The site on the transcriptional regulator MraZ from an Acidobacteriaceae bacterium posed a mixed chemical problem. Nonpolar and aromatic side chains on helices lay beside loops bearing both positive and negative charges, so a binder had to cover a greasy surface without stranding the polar groups around it.

Target sequence: MEAPRGTLPARVDEKGRLKLPAAVAQYLEAIGERKVFVTTLNISTALIYPISAWRETERMLQEPGEDAESRADVAFIANHYGEDAEVDAQGRVLVPTTLRRELELERDDVHLLWYKQRIEVLGSKVYEQRLAKAKTNLAEKVAALEKKGLR

Starting binder, a 123-residue nanobody: QVQLVESGGGLVQAGGSLRLSCAASGSTSGIAIRGWYRQAPGKERELVAAINPFGRTKYADSVKGRFTISRDNAKNTVYLQMNSLKPEDTAVYYCNFRRVSIRGDTLSSTDYWGKGTPVTVSS

Backbone model:
Amino acid sequence: MEAPRGTLPARVDEKGRLKLPAAVAQYLEAIGERKVFVTTLNISTALIYPISAWRETERMLQEPGEDAESRADVAFIANHYGEDAEVDAQGRVLVPTTLRRELELERDDVHLLWYKQRIEVLGSKVYEQRLAKAKTNLAEKVAALEKKGLR
Amino acid sequence: QVQLVESGGGLVQAGGSLRLSCAASGSTSGIAIRGWYRQAPGKERELVAAINPFGRTKYADSVKGRFTISRDNAKNTVYLQMNSLKPEDTAVYYCNFRRVSIRGDTLSSTDYWGKGTPVTVSS
């Protein structure tokens, strides 16, 4: 899928449901992925994974070897906050209560970003913090990238 | 702008196996669904198997348990392993890639088709 450019606005309603943009809901239906896992890996943003994409991530988190303790901790966080959900007939996905409380997503405007093969959900506070950080020394960041081919 | 080339078809006895391959060239960016369809003489083209971007598969009821779709992303290739073949599996098999794009709140799709590879299952 060619990812949408820019962020997409959305809102979490008073019942904790996030209304997906129509095209995103249509895409999920077209690929047969109406079941999702709604969680967080970093306790900063919520993540909506198509369930088949989550199974691949889950498998990676369970692999032995280097970083096994980090993978176990991230898996524990994802299971603590995460819940299976479905996209309903109106294109809405329930955000788990524990996750909503932790990320302050109750009755809030949010920004959606399609990243890799999951949807990242940023509450307004986290979005503004990330925007502020990105603006810091922006001219220097652009200049450095232009030396590496940004045009 | 995607070109699909099927191979692996041919004549086989009932109970036998064939493995079809579909190699893609050109840009596969945005391809969401990869699949196999078939068309027997005098019949409409029907879905045989499909695989989504995350590996979830779907099969026609008539082939469940006998056919397996898989893909190799490094080779831009999708496969159909056909086991326990029956005379009613005789058809031309077509590879299909479906590209999906989201621009704003609009979803659009484009289908790419191969030329087909004939499969004949003799009794």

All structures and effects on binding described here came from computational prediction, not from laboratory measurement. Residues are numbered sequentially along each chain rather than by an antibody scheme.

Initially, the binder's three recognition loops (CDR1 to CDR3) all met the target. Ile33 of CDR1 and Asn52, Pro53 and Phe54 of CDR2 gathered around target Ile31, while Val100, Ile102 and Leu107 of CDR3 lay against target Tyr27. Each candidate was made from, and compared with, the best design so far, called the reference.

## Candidate 1

Here, changing asparagine 52 to tyrosine and serine 101 to proline sharply lowered predicted binding. Binder Asn52 had hydrogen-bonded to target Glu33 and the backbone of target Ile31, whereas Ser101 had only grazed target Glu2. The candidate had no reliable pose, and neither change could be blamed alone.

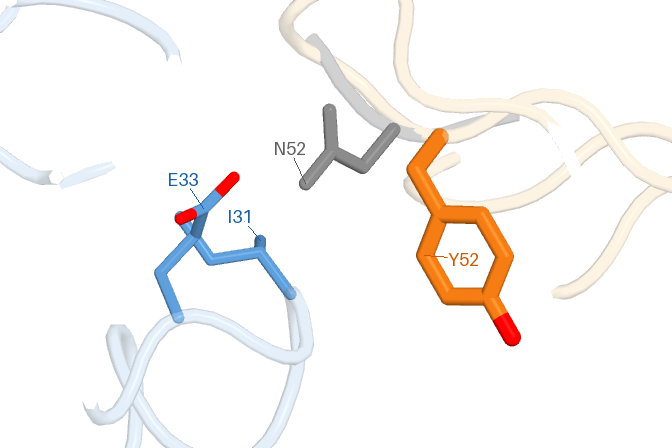
Asparagine 52 to tyrosine, with the old side chain gray, the new one orange, and target Ile31 and Glu33 blue. Here and below, any dashes link polar atoms that lie close in one sampled model; the text goes by what most predictions agree on, which may be fewer bonds.

## Candidate 2

Against the reference, glycine 30 to methionine with aspartate 105 to serine was predicted to give a poorer binder. Binder Gly30 had scarcely met the target, but Asp105 had hydrogen-bonded to the backbone of target Ala22 and Ala23. A shorter serine might miss those bonds, although the new geometry was uncertain.

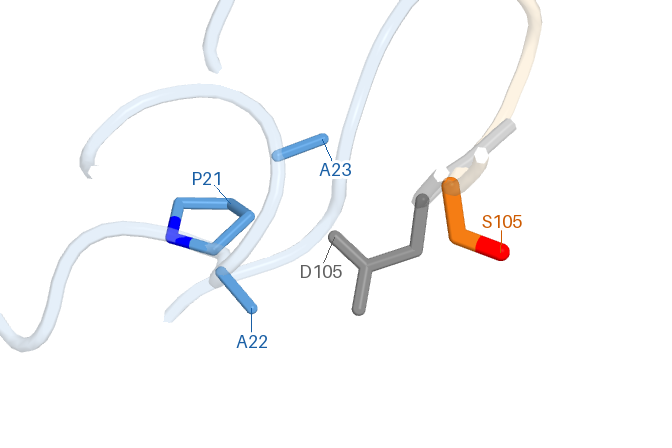
Aspartate 105 to serine, beside target Pro21, Ala22 and Ala23.

## Candidate 3

Compared with the reference, the leucine 107 to arginine candidate ranked far lower for predicted binding. The leucine had rested on target Ala23, Gln26 and Tyr27. No dependable pose emerged, possibly because this largely nonpolar helix face could not repay the cost of stripping water from a charge.

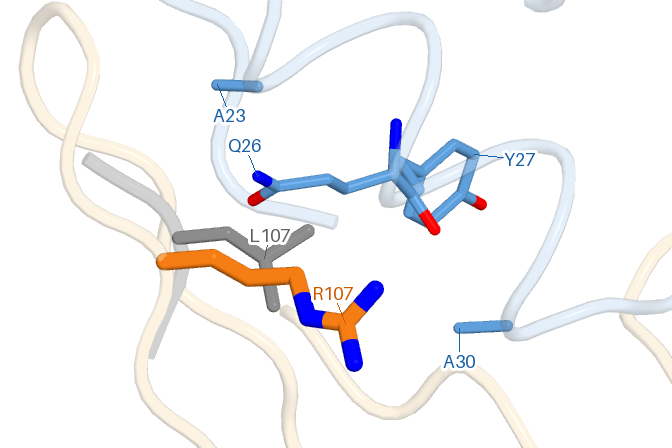
Leucine 107 to arginine, overlaid on the earlier pose, with target Ala23, Gln26, Tyr27 and Ala30.

## Candidate 4

Following the changes of proline 53 to phenylalanine and isoleucine 102 to methionine, the modelled complex showed greatly impaired binding. The proline had touched target Ile31, and the isoleucine target Pro4, Ala23, Val24 and Tyr27. Placement became uncertain although both replacements were nonpolar, suggesting that shape also mattered.

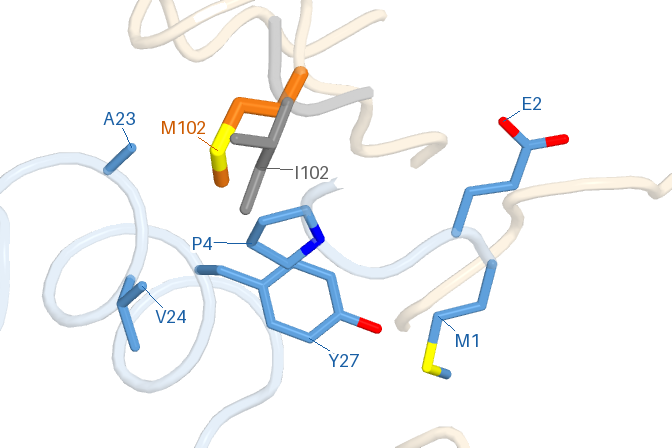
Isoleucine 102 to methionine, near target Pro4, Ala23, Val24 and Tyr27.

## Candidate 5

Next came alanine 32 to tyrosine and leucine 107 to valine, which badly hurt predicted binding. The alanine had brushed target Tyr27 and Ile31. Tyrosine may have crowded that space, or valine may have fallen short of the helix that leucine covered; no trustworthy pose settled the question.

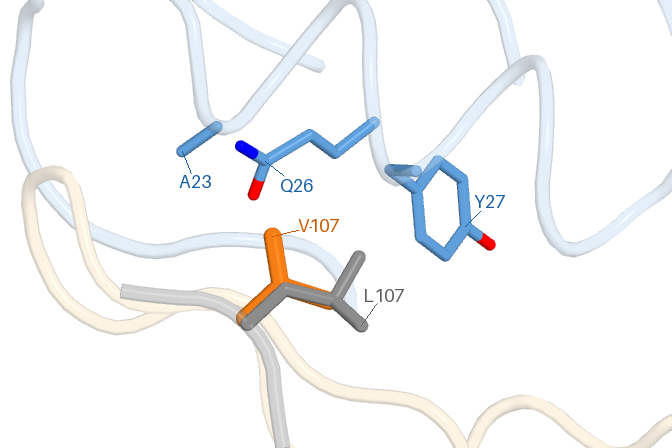
Leucine 107 to valine, facing target Ala23, Gln26 and Tyr27.

## Candidate 6

Here, serine 101 to histidine greatly reduced computed binding. The serine had made only glancing contact with target Glu2, and the candidate could not be placed reliably, so the contacts did not explain the loss.

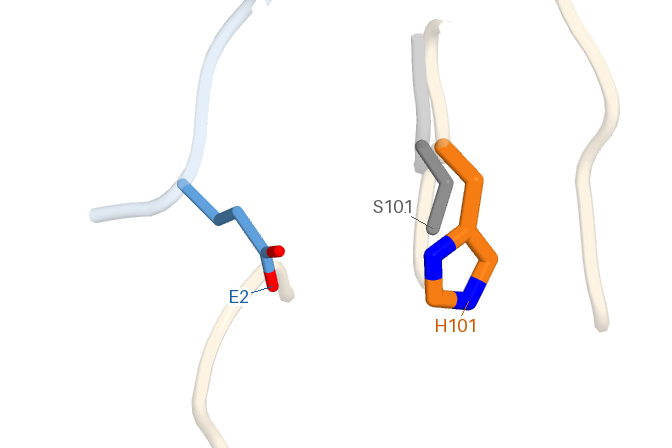
Serine 101 to histidine, beside target Glu2.

## Candidate 7

Against the reference, serine 29 to glycine with proline 53 to glycine was predicted to leave a much poorer binder. The serine had skimmed target Glu2, and the proline had leaned on target Ile31. The new pose was unresolved; two glycines may have loosened the loops, making them costlier to order.

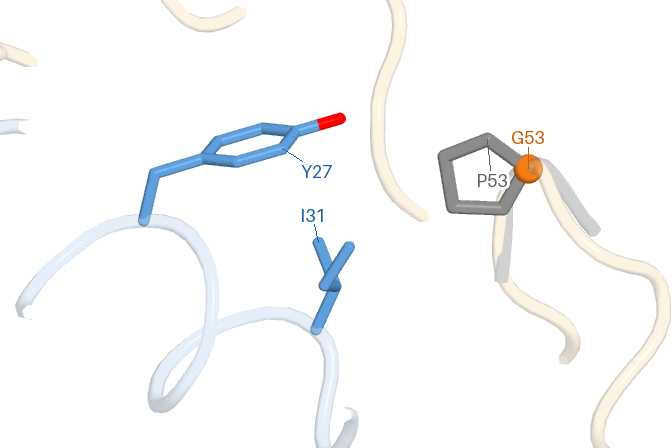
Proline 53 to glycine, overlaid on the earlier pose, with target Tyr27 and Ile31.

## Candidate 8

Set beside the reference, proline 53 to tyrosine with phenylalanine 54 to tyrosine ranked far lower for modelled binding. Binder Phe54 had nestled among target Ile31, Glu33, Pro50, Ser52, Ala53 and Gln117. Either its added hydroxyl or the neighbouring bulk could have spoiled that fit, but no firm pose emerged.

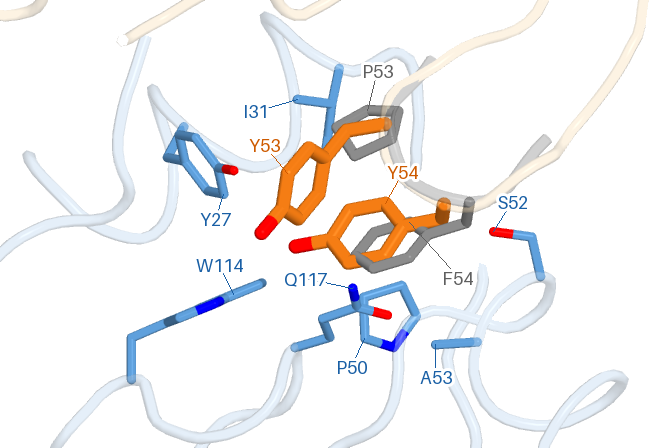
Proline 53 and phenylalanine 54 to tyrosine, near target Ile31, Pro50, Ser52, Ala53 and Gln117.

## Candidate 9

After glycine 30 to serine and asparagine 52 to tyrosine, the complex showed much weaker predicted binding and no settled arrangement. This second loss involving binder Tyr52 hinted that a ring could not replace the small amide bonded to target Ile31 and Glu33, though neither candidate isolated that change.

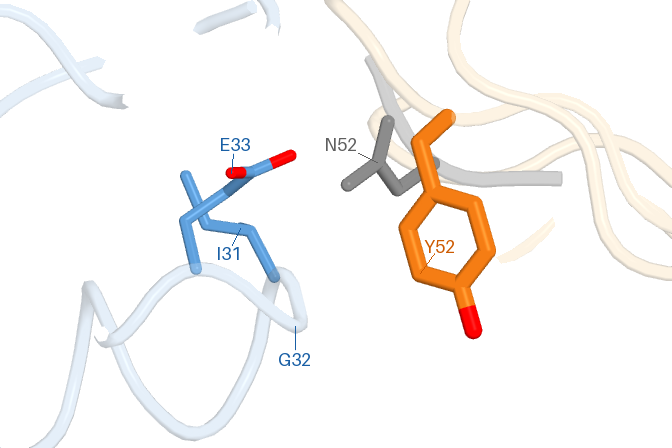
Asparagine 52 to tyrosine, beside target Ile31, Gly32 and Glu33.

## Candidate 10

Next came alanine 32 to aspartate, which helped predicted binding. Where alanine had hardly reached the target, aspartate lay against target Met1 and Tyr27, hydrogen-bonding to the former's backbone and to the latter. Backbone hydrogen bonds also appeared from binder Gly30 to target Met1 and from binder Val100 to target Glu2, although binder Ile102 lost contact with Tyr27.

The carboxylate, a compact hydrogen-bond acceptor, plausibly helped hold the target's N-terminus against the binder loops. This candidate became the reference.

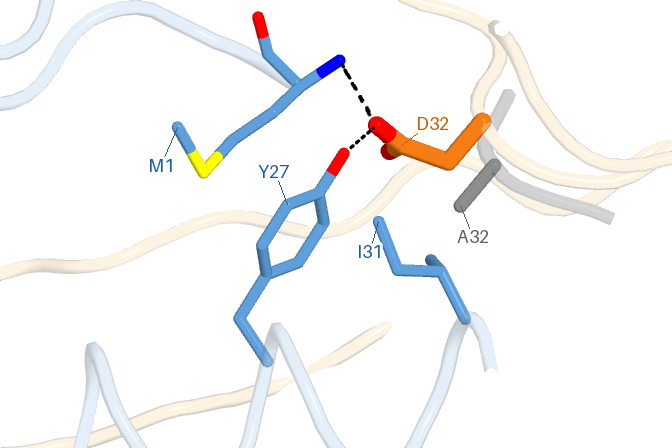
Alanine 32 to aspartate, with target Met1, Tyr27 and Ile31.

## Candidate 11

Here, isoleucine 33 to tyrosine steeply lowered predicted binding. Binder Ile33 had made a nonpolar contact with target Ile31. The longer aromatic side chain perhaps lacked room, although there was no reliable pose to check.

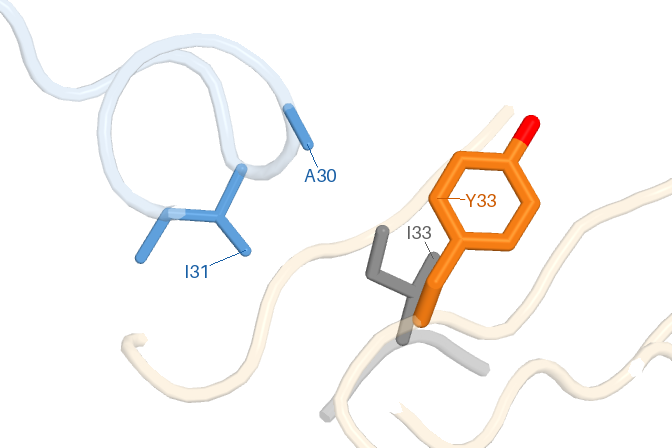
Isoleucine 33 to tyrosine, facing target Ala30 and Ile31.

## Candidate 12

Against the reference, phenylalanine 54 to methionine with isoleucine 102 to valine was predicted to make a far poorer binder. Methionine kept the ring's partners and added target Ile31, while valine traded target Met1 and Val24 for Pro4 and Tyr27. Binder Val100 and Asp105 lost hydrogen bonds to the backbone of target Glu2 and Ala22, respectively. These conservative changes may therefore have unseated CDR3.

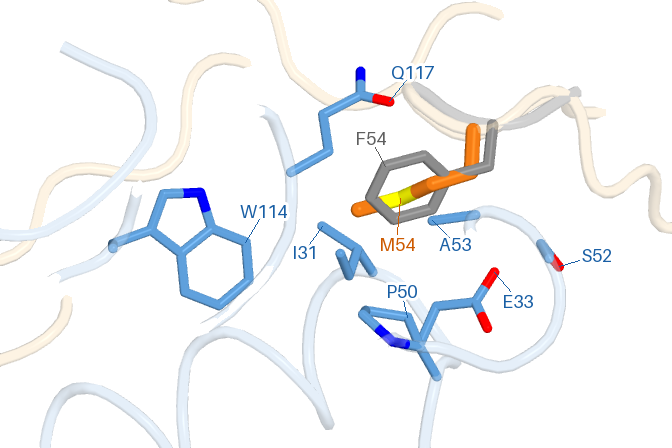
Phenylalanine 54 to methionine, among target Ile31, Glu33, Pro50, Ser52, Ala53 and Gln117.

## Candidate 13

Benchmarked against the reference, arginine 103 to glutamine ranked lower for predicted binding. Arginine had formed a salt bridge with target Glu2 despite lying near the like-charged target Arg5. Glutamine found no steady partner, and binder Val100 and Asp105 again lost their bonds to Glu2 and Ala22. The attraction had apparently outweighed the repulsion.

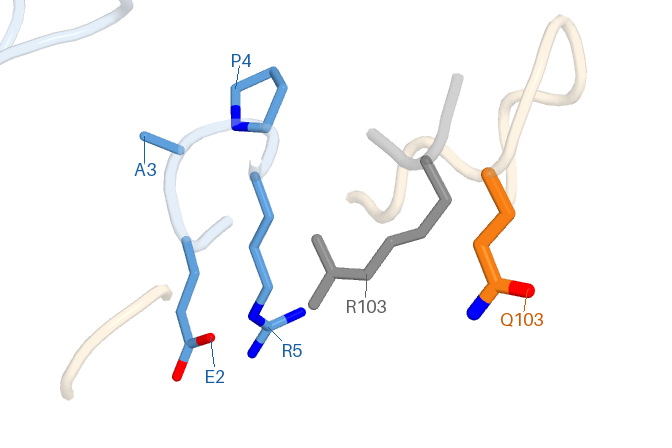
Arginine 103 to glutamine, beside target Glu2, Ala3, Pro4 and Arg5.

## Candidate 14

Following phenylalanine 54 to arginine and aspartate 105 to isoleucine, the complex showed severely impaired computed binding. One change put a charge where a ring had packed; the other removed the carboxylate bonded to target Ala22 and Ala23. Either could have been responsible, and the pose remained uncertain.

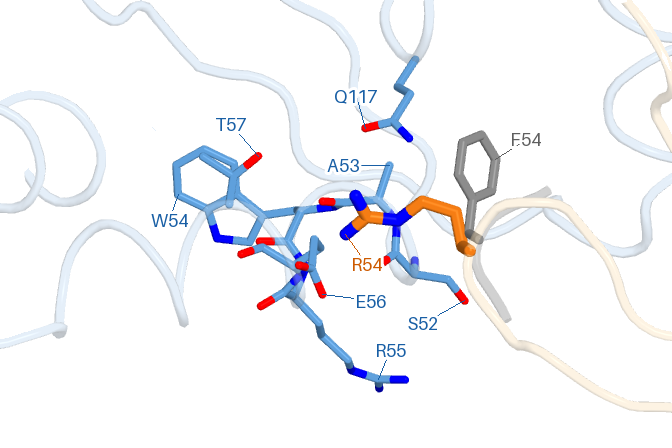
Phenylalanine 54 to arginine, overlaid on the earlier pose, near target Ser52, Ala53, Arg55 and Gln117.

## Candidate 15

Next came valine 100 to tyrosine and leucine 107 to phenylalanine, which together strengthened predicted binding. Both kept their earlier contacts, while the tyrosine also reached target Ala30 and Ile31, and the phenylalanine reached Ala30. Binder Arg103 gained packing against target Glu2 and Arg5, and binder Asp105 lost its packing on target Ala22.

The broad rings probably covered the helix face more fully, though their separate contributions were unknown. Both joined Asp32 in the new reference.

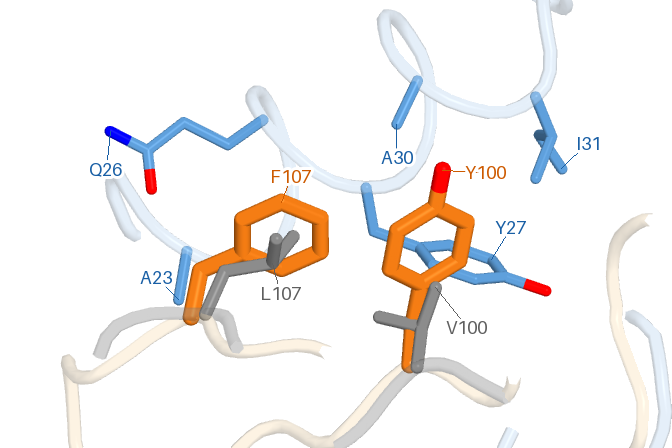
Valine 100 to tyrosine and leucine 107 to phenylalanine, along target Ala23, Gln26, Tyr27, Ala30 and Ile31.

## Candidate 16

Here, arginine 99 to valine lowered modelled binding. Arginine had lain against target Met1 and Glu2, whereas valine made no lasting contact, and binder Gly30 and Asp32 also lost hold of Met1. New contacts from binder Ile31 to target Tyr27 and from binder Phe54 to target Ile31 seemingly failed to compensate.

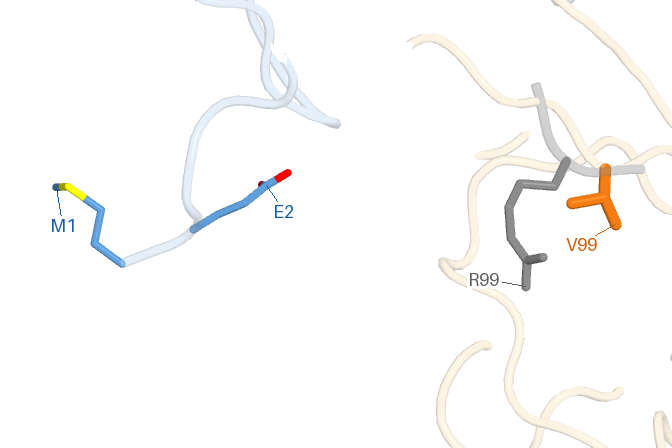
Arginine 99 to valine, beside target Met1 and Glu2.

## Candidate 17

Against the reference, arginine 56 to tryptophan with serine 101 to threonine was predicted to yield a weaker binder. Threonine preserved serine's hydrogen bond to target Glu2. Tryptophan packed against target Ile31 and Gly32 but gave up arginine's salt bridge to Glu33 and hydrogen bond to the Gly32 backbone, while binder Pro53 and Phe54 lost some packing. This implicated position 56 without isolating it.

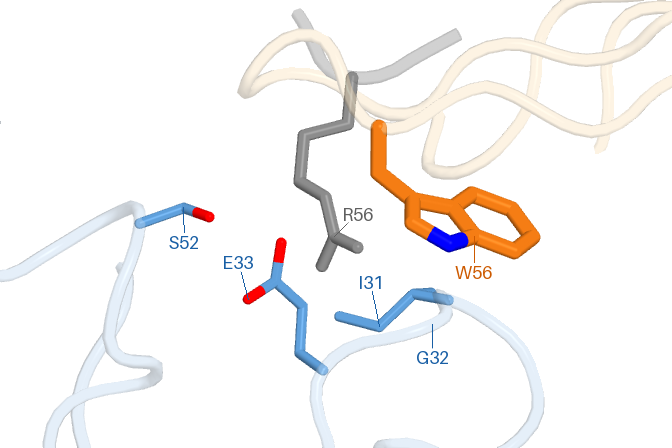
Arginine 56 to tryptophan, with target Ile31, Gly32, Glu33 and Ser52.

## Candidate 18

Compared with the reference, aspartate 32 to methionine with asparagine 52 to tyrosine ranked far lower for predicted binding. No credible pose emerged. The changes removed side chains hydrogen-bonded to target Met1, Tyr27, Ile31 and Glu33, plausibly weakening two anchors at once.

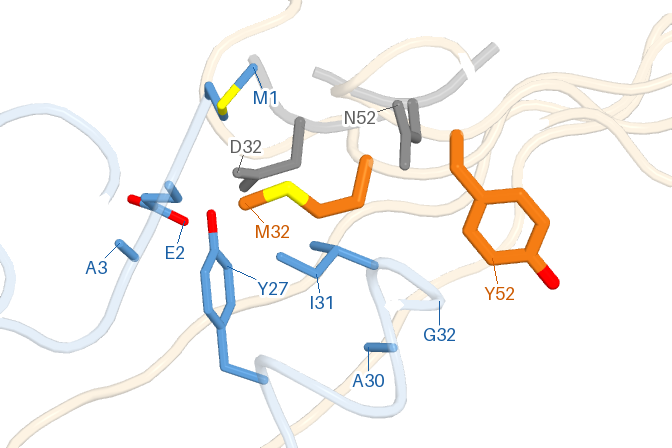
Aspartate 32 to methionine and asparagine 52 to tyrosine, near target Met1, Tyr27, Ile31 and Gly32.

## What the target favored

The best design carried alanine 32 to aspartate, valine 100 to tyrosine and leucine 107 to phenylalanine. It was predicted to bind far better than the start, with a confidently modelled interface.

Final sequence: QVQLVESGGGLVQAGGSLRLSCAASGSTSGIDIRGWYRQAPGKERELVAAINPFGRTKYADSVKGRFTISRDNAKNTVYLQMNSLKPEDTAVYYCNFRRYSIRGDTFSSTDYWGKGTPVTVSS

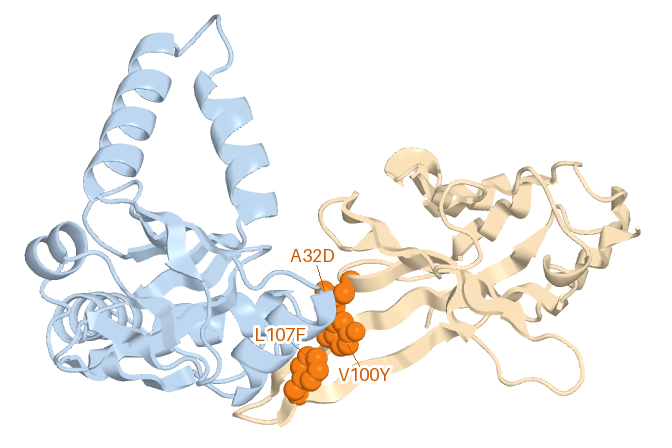
The final complex, with the target pale blue, the binder pale orange and the changed side chains as orange spheres.

The predictions favored a nonpolar centre edged with specific polar contacts. On the binder, aromatic rings at 100 and 107 together covered the helix around target Tyr27, with Ile33, Pro53, Phe54 and Ile102 supplying further packing. Aspartate at 32 and arginines at 99 and 103 engaged the target's N-terminus. Binder Asn52 and Arg56 held the stretch from target Ile31 to Glu33, and binder Asp105 bonded to the backbone at the helix's start.

Single changes argued against arginine at binder position 107, tyrosine at 33, histidine at 101, and shorter neutral residues at 99 or 103. Paired changes cautioned, less directly, against disturbing positions 52 to 54, 56, 102 or 105. Overall, the predictions favored extending nonpolar coverage of the helix while keeping the surrounding hydrogen bonds and salt bridges intact.